# Side-chain changes in a minibinder against gliding motility lipoprotein GldH

The target was gliding motility lipoprotein GldH from Muribaculaceae.

Target sequence: MTIRRHIPTAAGRLATAVLAAVAVSCGGNGEINSFAHIPHDGWAYGDTVKFDIDSAMRIEQPLHIALRHNDSYPYRNLYLEVSLEDDSHNIRRDTIGIELCDIYGHWYGHGIGASMQIEAPTKTTVDNSTRRVNIRHVMRVDTLTGIELVGITGQSLKR

Starting binder sequence: MSEKEYELNQVPIDSPGTLDGEPSNFLSVKDGRVYVRYPSGEIRAADVSKARITDDDRVEVLDAD

Structure prediction before any mutation:
Amino acid sequence: MTIRRHIPTAAGRLATAVLAAVAVSCGGNGEINSFAHIPHDGWAYGDTVKFDIDSAMRIEQPLHIALRHNDSYPYRNLYLEVSLEDDSHNIRRDTIGIELCDIYGHWYGHGIGASMQIEAPTKTTVDNSTRRVNIRHVMRVDTLTGIELVGITGQSLKR
Amino acid sequence: MSEKEYELNQVPIDSPGTLDGEPSNFLSVKDGRVYVRYPSGEIRAADVSKARITDDDRVEVLDAD
């Protein structure tokens, strides 16, 4: 049961919306590169972003998290739960903390305008059994504002 | 990372608080240390074990010995 930040405005009858990844993989060398937009109204605690891993991308590669946030994001950190589902229905979970600014509040990310982009490694890898990567925030708020985009990327071996 | 660091990282940057009773704003927590800024601009650090979050979401640090 997700917490109810039910809140999608809408009202009434509907449960918490689930954000689906909408990025079509570019594919080519098998490197993952998928992104999802977070609604302007915020990222609800119960909303899990889901990235289906195409079979061409099920090769061993490190998993990185890409983020875009605006300058109104109120915290120094972002805590995420990243889970990988395999084709045997096993799930590996990892909680990661991404530092978004230094101890003085200066953003690490770079960008144009009011948005900052940053990429962080995880402790896990995609491999030939990985069907899906799921990401949700684990900040202690019902709806997290200031995150614009969440993505997963692989890392090539080039410099 | 300790549970207290995880909780303090849920506090917005520049949230009001105190260090040893004196007004100070919360900046960050990193590597077992909590950082706060006085109105003068001076930044002070204390062991994270000396910090707590009050019922009204302020960071109180009691570091005097």
């Amino acid at each position: 049961m997700t917490i109810r930040r039910h809140i999608p405005t809408a009202a009434g009858r509907l449960a918490t919306a689930v954000l689906a990844a909408v990025a079509v993989s570019c594919g080519g060398n098998g490197e993952i590169n998928s992104f999802a937009h977070i609604p302007h109204d915020g990222w609800a605690y119960g909303d899990t972003v889901k990235f289906d891993i195409d079979s061409a991308m099920r090769i061993e590669q490190p998993l990185h998290i890409a983020l875009r946030h605006n300058d109104s994001y109120p915290y120094r950190n972002l805590y995420l739960e990243v889970s990988l589902e395999d084709d045997s229905h096993n799930i590996r979970r990892d909680t990661i903390g991404i530092e978004l600014c230094d101890i003085y509040g200066h953003w690490y990310g770079h960008g144009i305008g009011a948005s900052m982009q940053i990429e962080a490694p995880t402790k896990t890898t995609v491999d030939n059994s990985t069907r899906r990567v799921n990401i949700r925030h684990v900040m202690r708020v019902d709806t997290l504002t200031g995150i614009e985009l969440v993505g997963i990327t692989g890392q090539s071996l080039k410099r | 990372m300790s549970e207290k660091e995880y909780e303090l990282n849920q506090v917005p940057i520049d949230s009001p608080g105190t260090l040893d009773g004196e007004p100070s704003n919360f900046l960050s927590v990193k590597d077992g240390r909590v950082y706060v800024r006085y109105p003068s601009g001076e930044i002070r650090a204390a062991d994270v074990s000396k910090a707590r979050i009050t019922d009204d979401d302020r960071v109180e640090v009691l570091d005097a010995d």

All structures and binding effects described here were computed rather than measured, and experiments might show otherwise.

(1) When it came to N9W, predicted binding was worse than for the starting design, which remained the parent. N9, in the binder's first helix, had rested against target N77 and Y79 and hydrogen-bonded to Y79. The tryptophan variant could not be placed reliably, so it could only be inferred that this site suited a small polar amide better than a bulky ring.

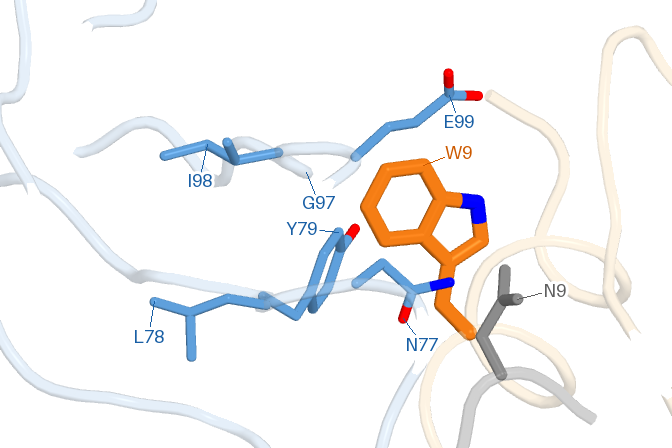
Close-up of N9W with target N77, L78, Y79, G97, I98 and E99, showing the old side chain in gray, the new one in orange and target residues in blue. Only one of the repeated predictions is pictured each time, with dashes for its possible hydrogen bonds; only those that persist from model to model count as bonds in the text.

(2) Q10Y, when placed in the parent, shifted predicted binding very favorably. In the first helix, the glutamine had touched target M139 and R140 and hydrogen-bonded to the R140 backbone. Tyrosine gave up that bond but lay against Y79 as well as M139 and R140. Its broad ring probably covered this patch well enough to outweigh other losses, namely binder M1's contact with target Y79 and binder Y6's hydrogen bond to the target V138 backbone. The change was carried forward.

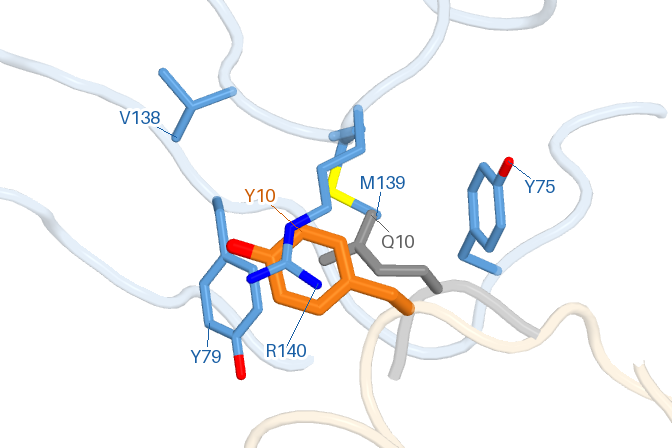
Close-up of Q10Y with target Y75, Y79, V138, M139 and R140.

(3) Computed against the parent, P12I was strongly negative for binding. P12, in the loop after the binder's first helix, had sat against target P74 and Y75, whereas no dependable binding arrangement emerged with isoleucine. Proline restricts the backbone and may have held the loop in a suitable shape. It was retained.

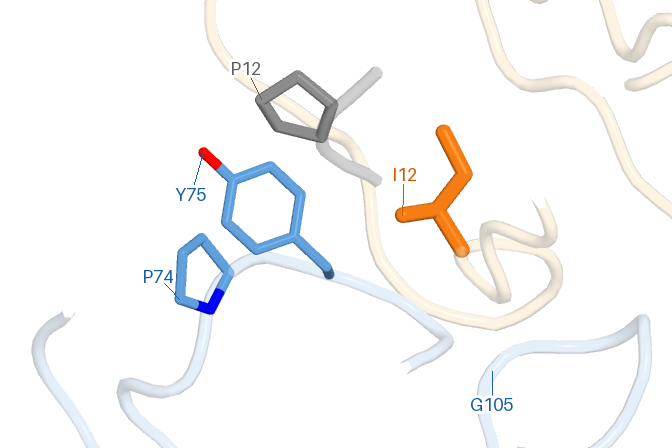
Close-up of P12I, with the variant laid onto the earlier design's pose, beside target P74, Y75 and G105.

(4) For E7F, modelled binding was lower. E7, in the first helix, had formed a salt bridge with target R140, which phenylalanine only grazed. Binder Y6 gained a hydrogen bond to R140 but left target Y79, and binder N9 no longer lay against target N77. A negative charge seemed a better partner for the arginine than an aromatic ring at this position, and the change was dropped.

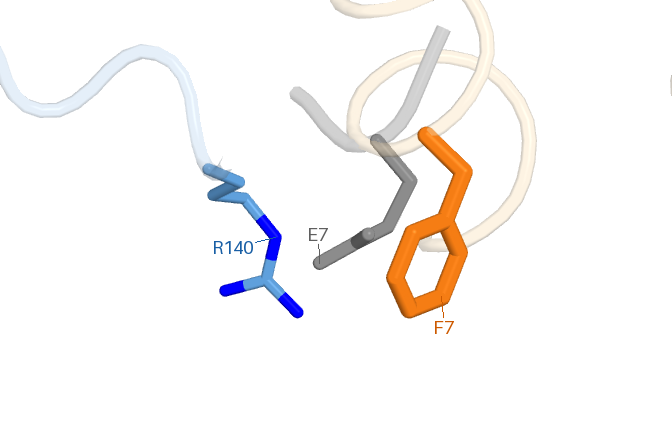
Close-up of E7F with target R140.

(5) When L27Q was introduced, the predicted verdict for binding was improvement. The leucine, on the binder's second strand, had made only marginal contact with target I103. Glutamine lay against target Y104 and hydrogen-bonded to its backbone. An amide can satisfy backbone polar groups as a hydrocarbon side chain cannot, which, given sufficient reach, plausibly explained the gain. This design became the parent.

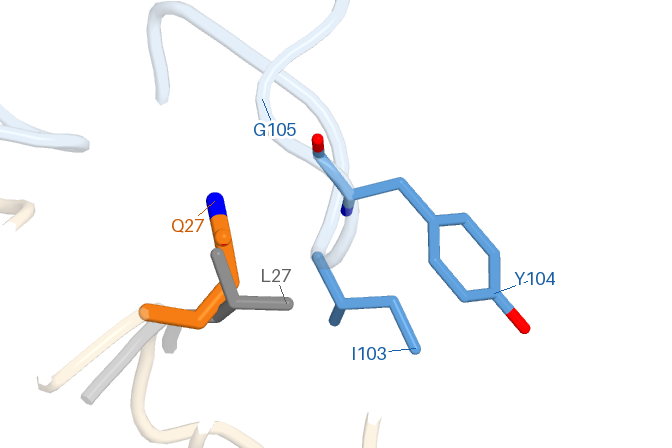
Close-up of L27Q with target I103, Y104 and G105.

(6) In the case of P12S, binding was predicted to get worse. The proline had contacted target Y75 in this parent, and serine touched both P74 and Y75, but neighboring binder I13 lost its contact with target R76. Since a small polar residue and a larger hydrophobic one had both fared worse, proline's constraint on the loop was the likelier asset. The parent was kept.

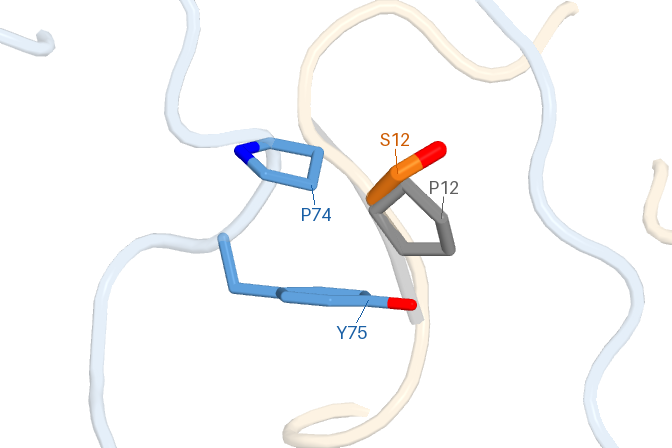
Close-up of P12S with target P74 and Y75.

(7) The reversion Y10Q, when placed in the parent, shifted computed binding unfavorably. Glutamine still touched target Y79, M139 and R140 and regained the hydrogen bond to the R140 backbone, while binder E7 lost its salt bridge to R140. Reaching the same residues was apparently not equivalent to covering them with an aromatic ring. Y10 stayed.

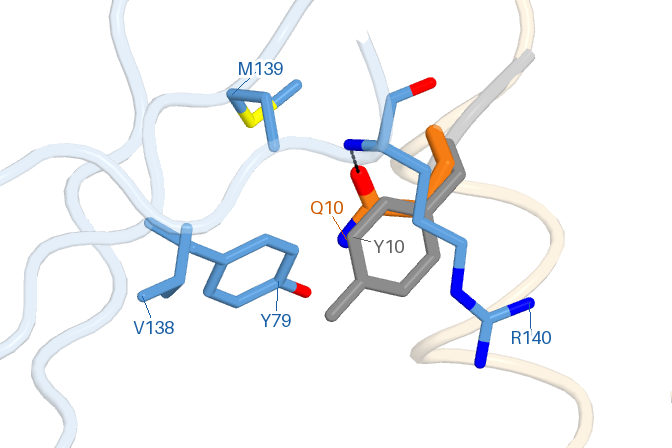
Close-up of Y10Q with target Y79, V138, M139 and R140.

(8) Compared with the parent, Q27N had a sharply negative computed outcome for binding. Asparagine, shorter by a methylene group, lost both the contact with target Y104 and the bond to its backbone, and bonded to the I103 backbone instead. Next to it, binder S28 exchanged its packing against target I103 for contact with R76. Side-chain length therefore seemed to matter along with the amide, and Q27 was retained.

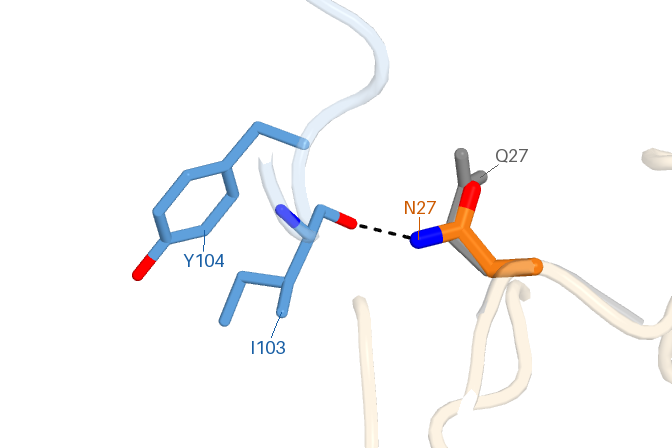
Close-up of Q27N, with the old binder laid onto the new pose, beside target I103 and Y104.

(9) For I43L, predicted binding was roughly steady. On the binder's fourth strand, leucine leaned on target Y104 as isoleucine had. Binder Q27 lost its hydrogen bond to the Y104 backbone while binder R37 gained such a bond, and these effects may have offset each other. The parent was unchanged.

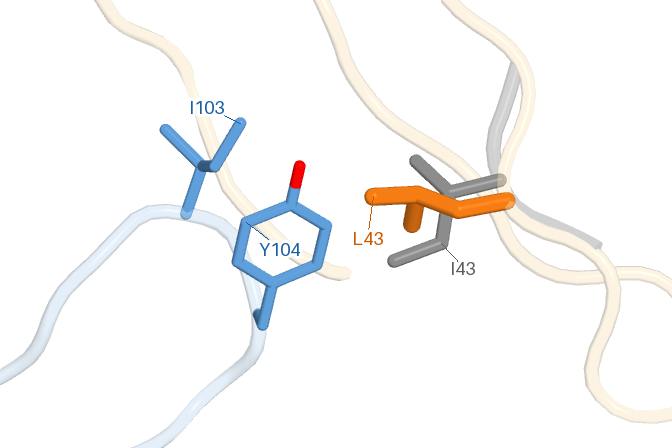
Close-up of I43L with target I103 and Y104.

(10) Once I13W was introduced, the modelled verdict for binding was severe impairment. I13, in the binder's loop, had made a backbone-to-backbone hydrogen bond with target P74 and nestled against Y75 and R76. Tryptophan kept the bond but lost that packing, and binder Q27 no longer lay against target Y104. The indole was probably too large to settle where isoleucine had, and the change was discarded.

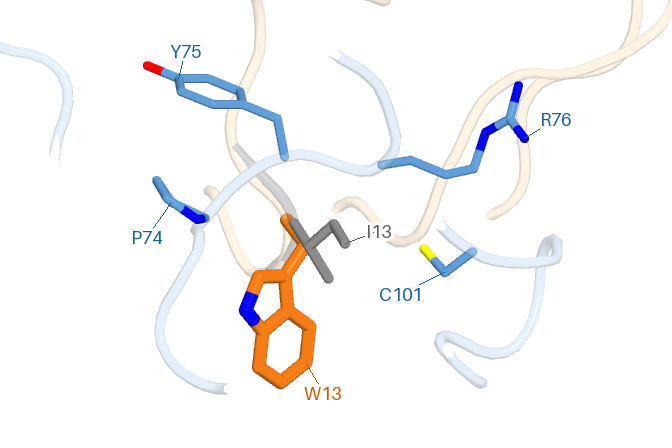
Close-up of I13W with target P74, Y75, R76 and C101.

(11) When it came to V29A, predicted binding got better. Valine and alanine alike made only glancing contact with target R76 from the binder's second strand, so the contacts did not explain the gain. The change was carried forward alongside Q10Y and L27Q.

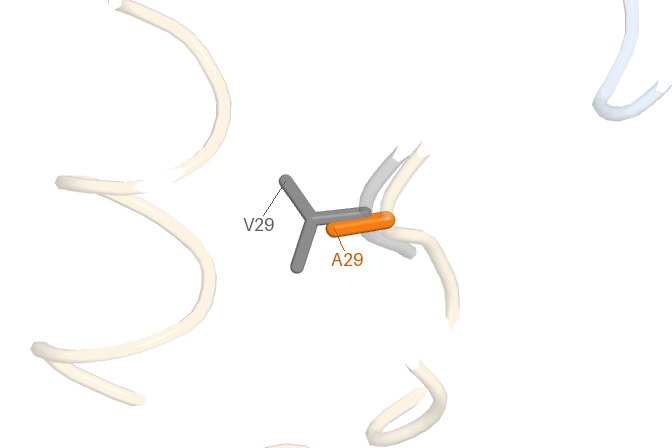
Close-up of V29A, with no target residue near enough to be drawn.

(12) Y6F, when made in the parent, moved expected binding in an unfavorable direction. Either ring rested against target Y79 from the first helix, and the side chains differed only by the tyrosine hydroxyl. The contacts offered no reason why that group should matter. Y6 was kept.

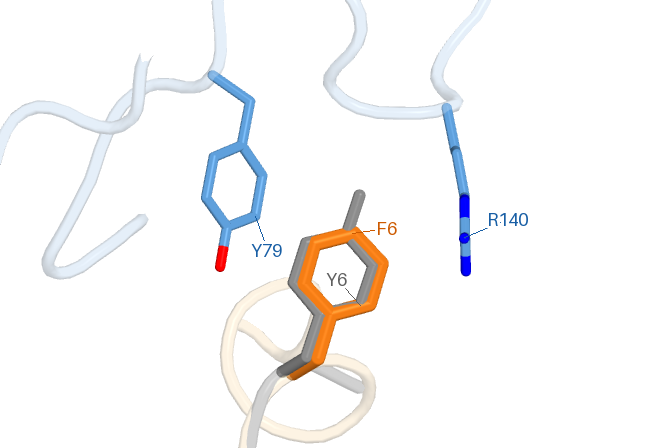
Close-up of Y6F with target Y79 and R140.

(13) P12I was computed against the current parent, and the outcome was strongly negative for binding. Proline had lain against target Y75, and the isoleucine variant again could not be positioned with confidence. The intervening changes on the second strand had evidently not made the loop more tolerant, and P12 stayed.

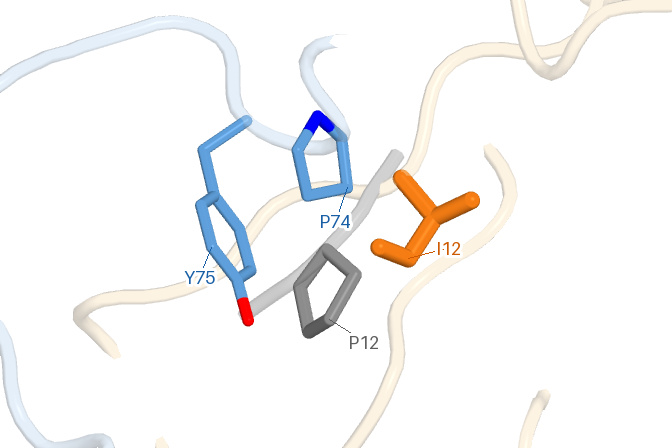
Close-up of P12I with target P74 and Y75.

(14) For I43V, computed binding held about level. The smaller valine still reached target Y104 from the fourth strand. Together with the leucine result, this suggested that the aromatic side chain of Y104 accepted aliphatic partners of somewhat different size and shape. The parent kept I43.

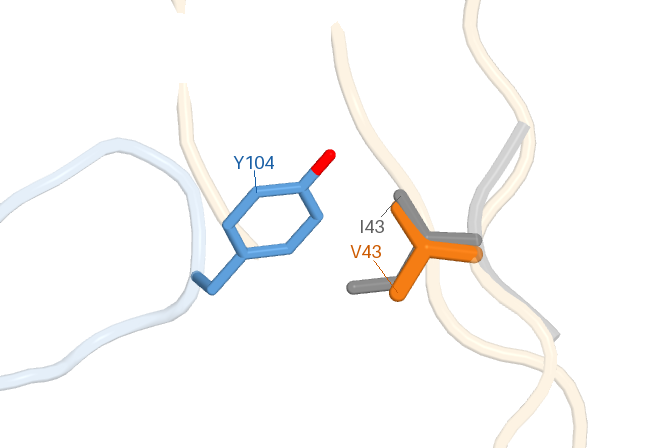
Close-up of I43V with target Y104.

(15) With I13V introduced, the predicted verdict for binding was essentially no change. Valine preserved the loop's backbone hydrogen bond with target P74 and its contact with Y75, although it no longer reached R76. The R76 contact thus appeared dispensable, which pointed to lost Y75 packing or a wider disturbance as the cost of the earlier tryptophan. I13 was retained.

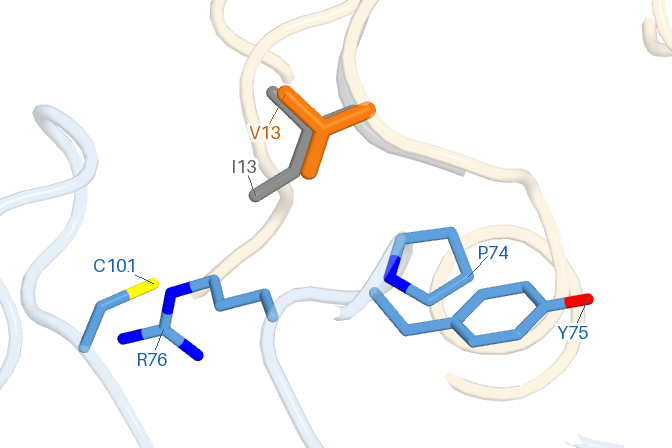
Close-up of I13V with target P74, Y75, R76 and C101.

(16) As for Y10Q, now made in the parent carrying V29A, predicted binding got much worse. Glutamine touched target M139 and R140 and bonded to the R140 backbone, but lost Y79. Binder M1 regained target Y79, binder Y6 again bonded to the target V138 backbone, and binder I13 gained packing against target P74. On the binder's second strand, however, Q27 lost its packing with target Y104, S28 its bond to the target I103 backbone, and K30 its contact with I103. The tyrosine may therefore have helped to seat the whole binder, and it was kept.

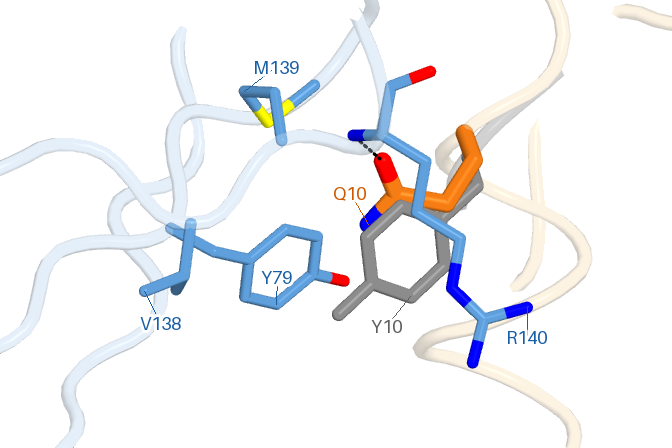
Close-up of Y10Q beside target Y79, V138, M139 and R140.

The best design overall was Q10Y/L27Q/V29A, reached in design 11. It was predicted to bind far better than the starting binder, and its interface was modelled with confidence.

Final binder sequence: MSEKEYELNYVPIDSPGTLDGEPSNFQSAKDGRVYVRYPSGEIRAADVSKARITDDDRVEVLDAD

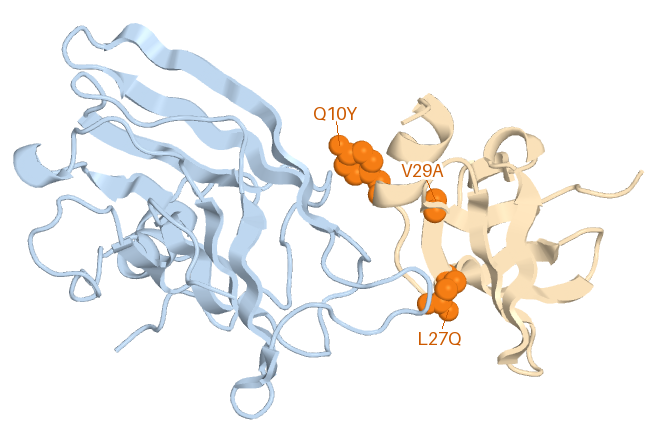
The whole final complex, with the target in pale blue, the binder in pale orange and the side chains that differ from the start as orange spheres.

At the target patch formed by N77, Y79, M139 and R140, the predictions favored a binder helix with an aromatic tyrosine at position 10, an acidic E7 paired with target R140, a small hydrogen-bonding N9, and tyrosine rather than phenylalanine at position 6. Against target P74 and Y75, they favored a loop with proline at binder position 12 and a compact branched residue, isoleucine or valine, at position 13, whose backbone bonded to P74.

At target I103 and Y104, the predictions favored an amide with the reach of glutamine at binder position 27, while position 43 accepted isoleucine, leucine or valine. Alanine was preferred to valine at position 29, for no evident reason. Binder S28, K30 and Y35 also contacted target I103, and K30 formed a salt bridge with target E99 despite lying near the like-charged R76, but these positions were never varied. The predictions argued against tryptophan at binder positions 9 and 13, phenylalanine in place of E7, replacing P12, shortening Q27, and trading the ring of Y10 for glutamine's hydrogen bond to the target backbone.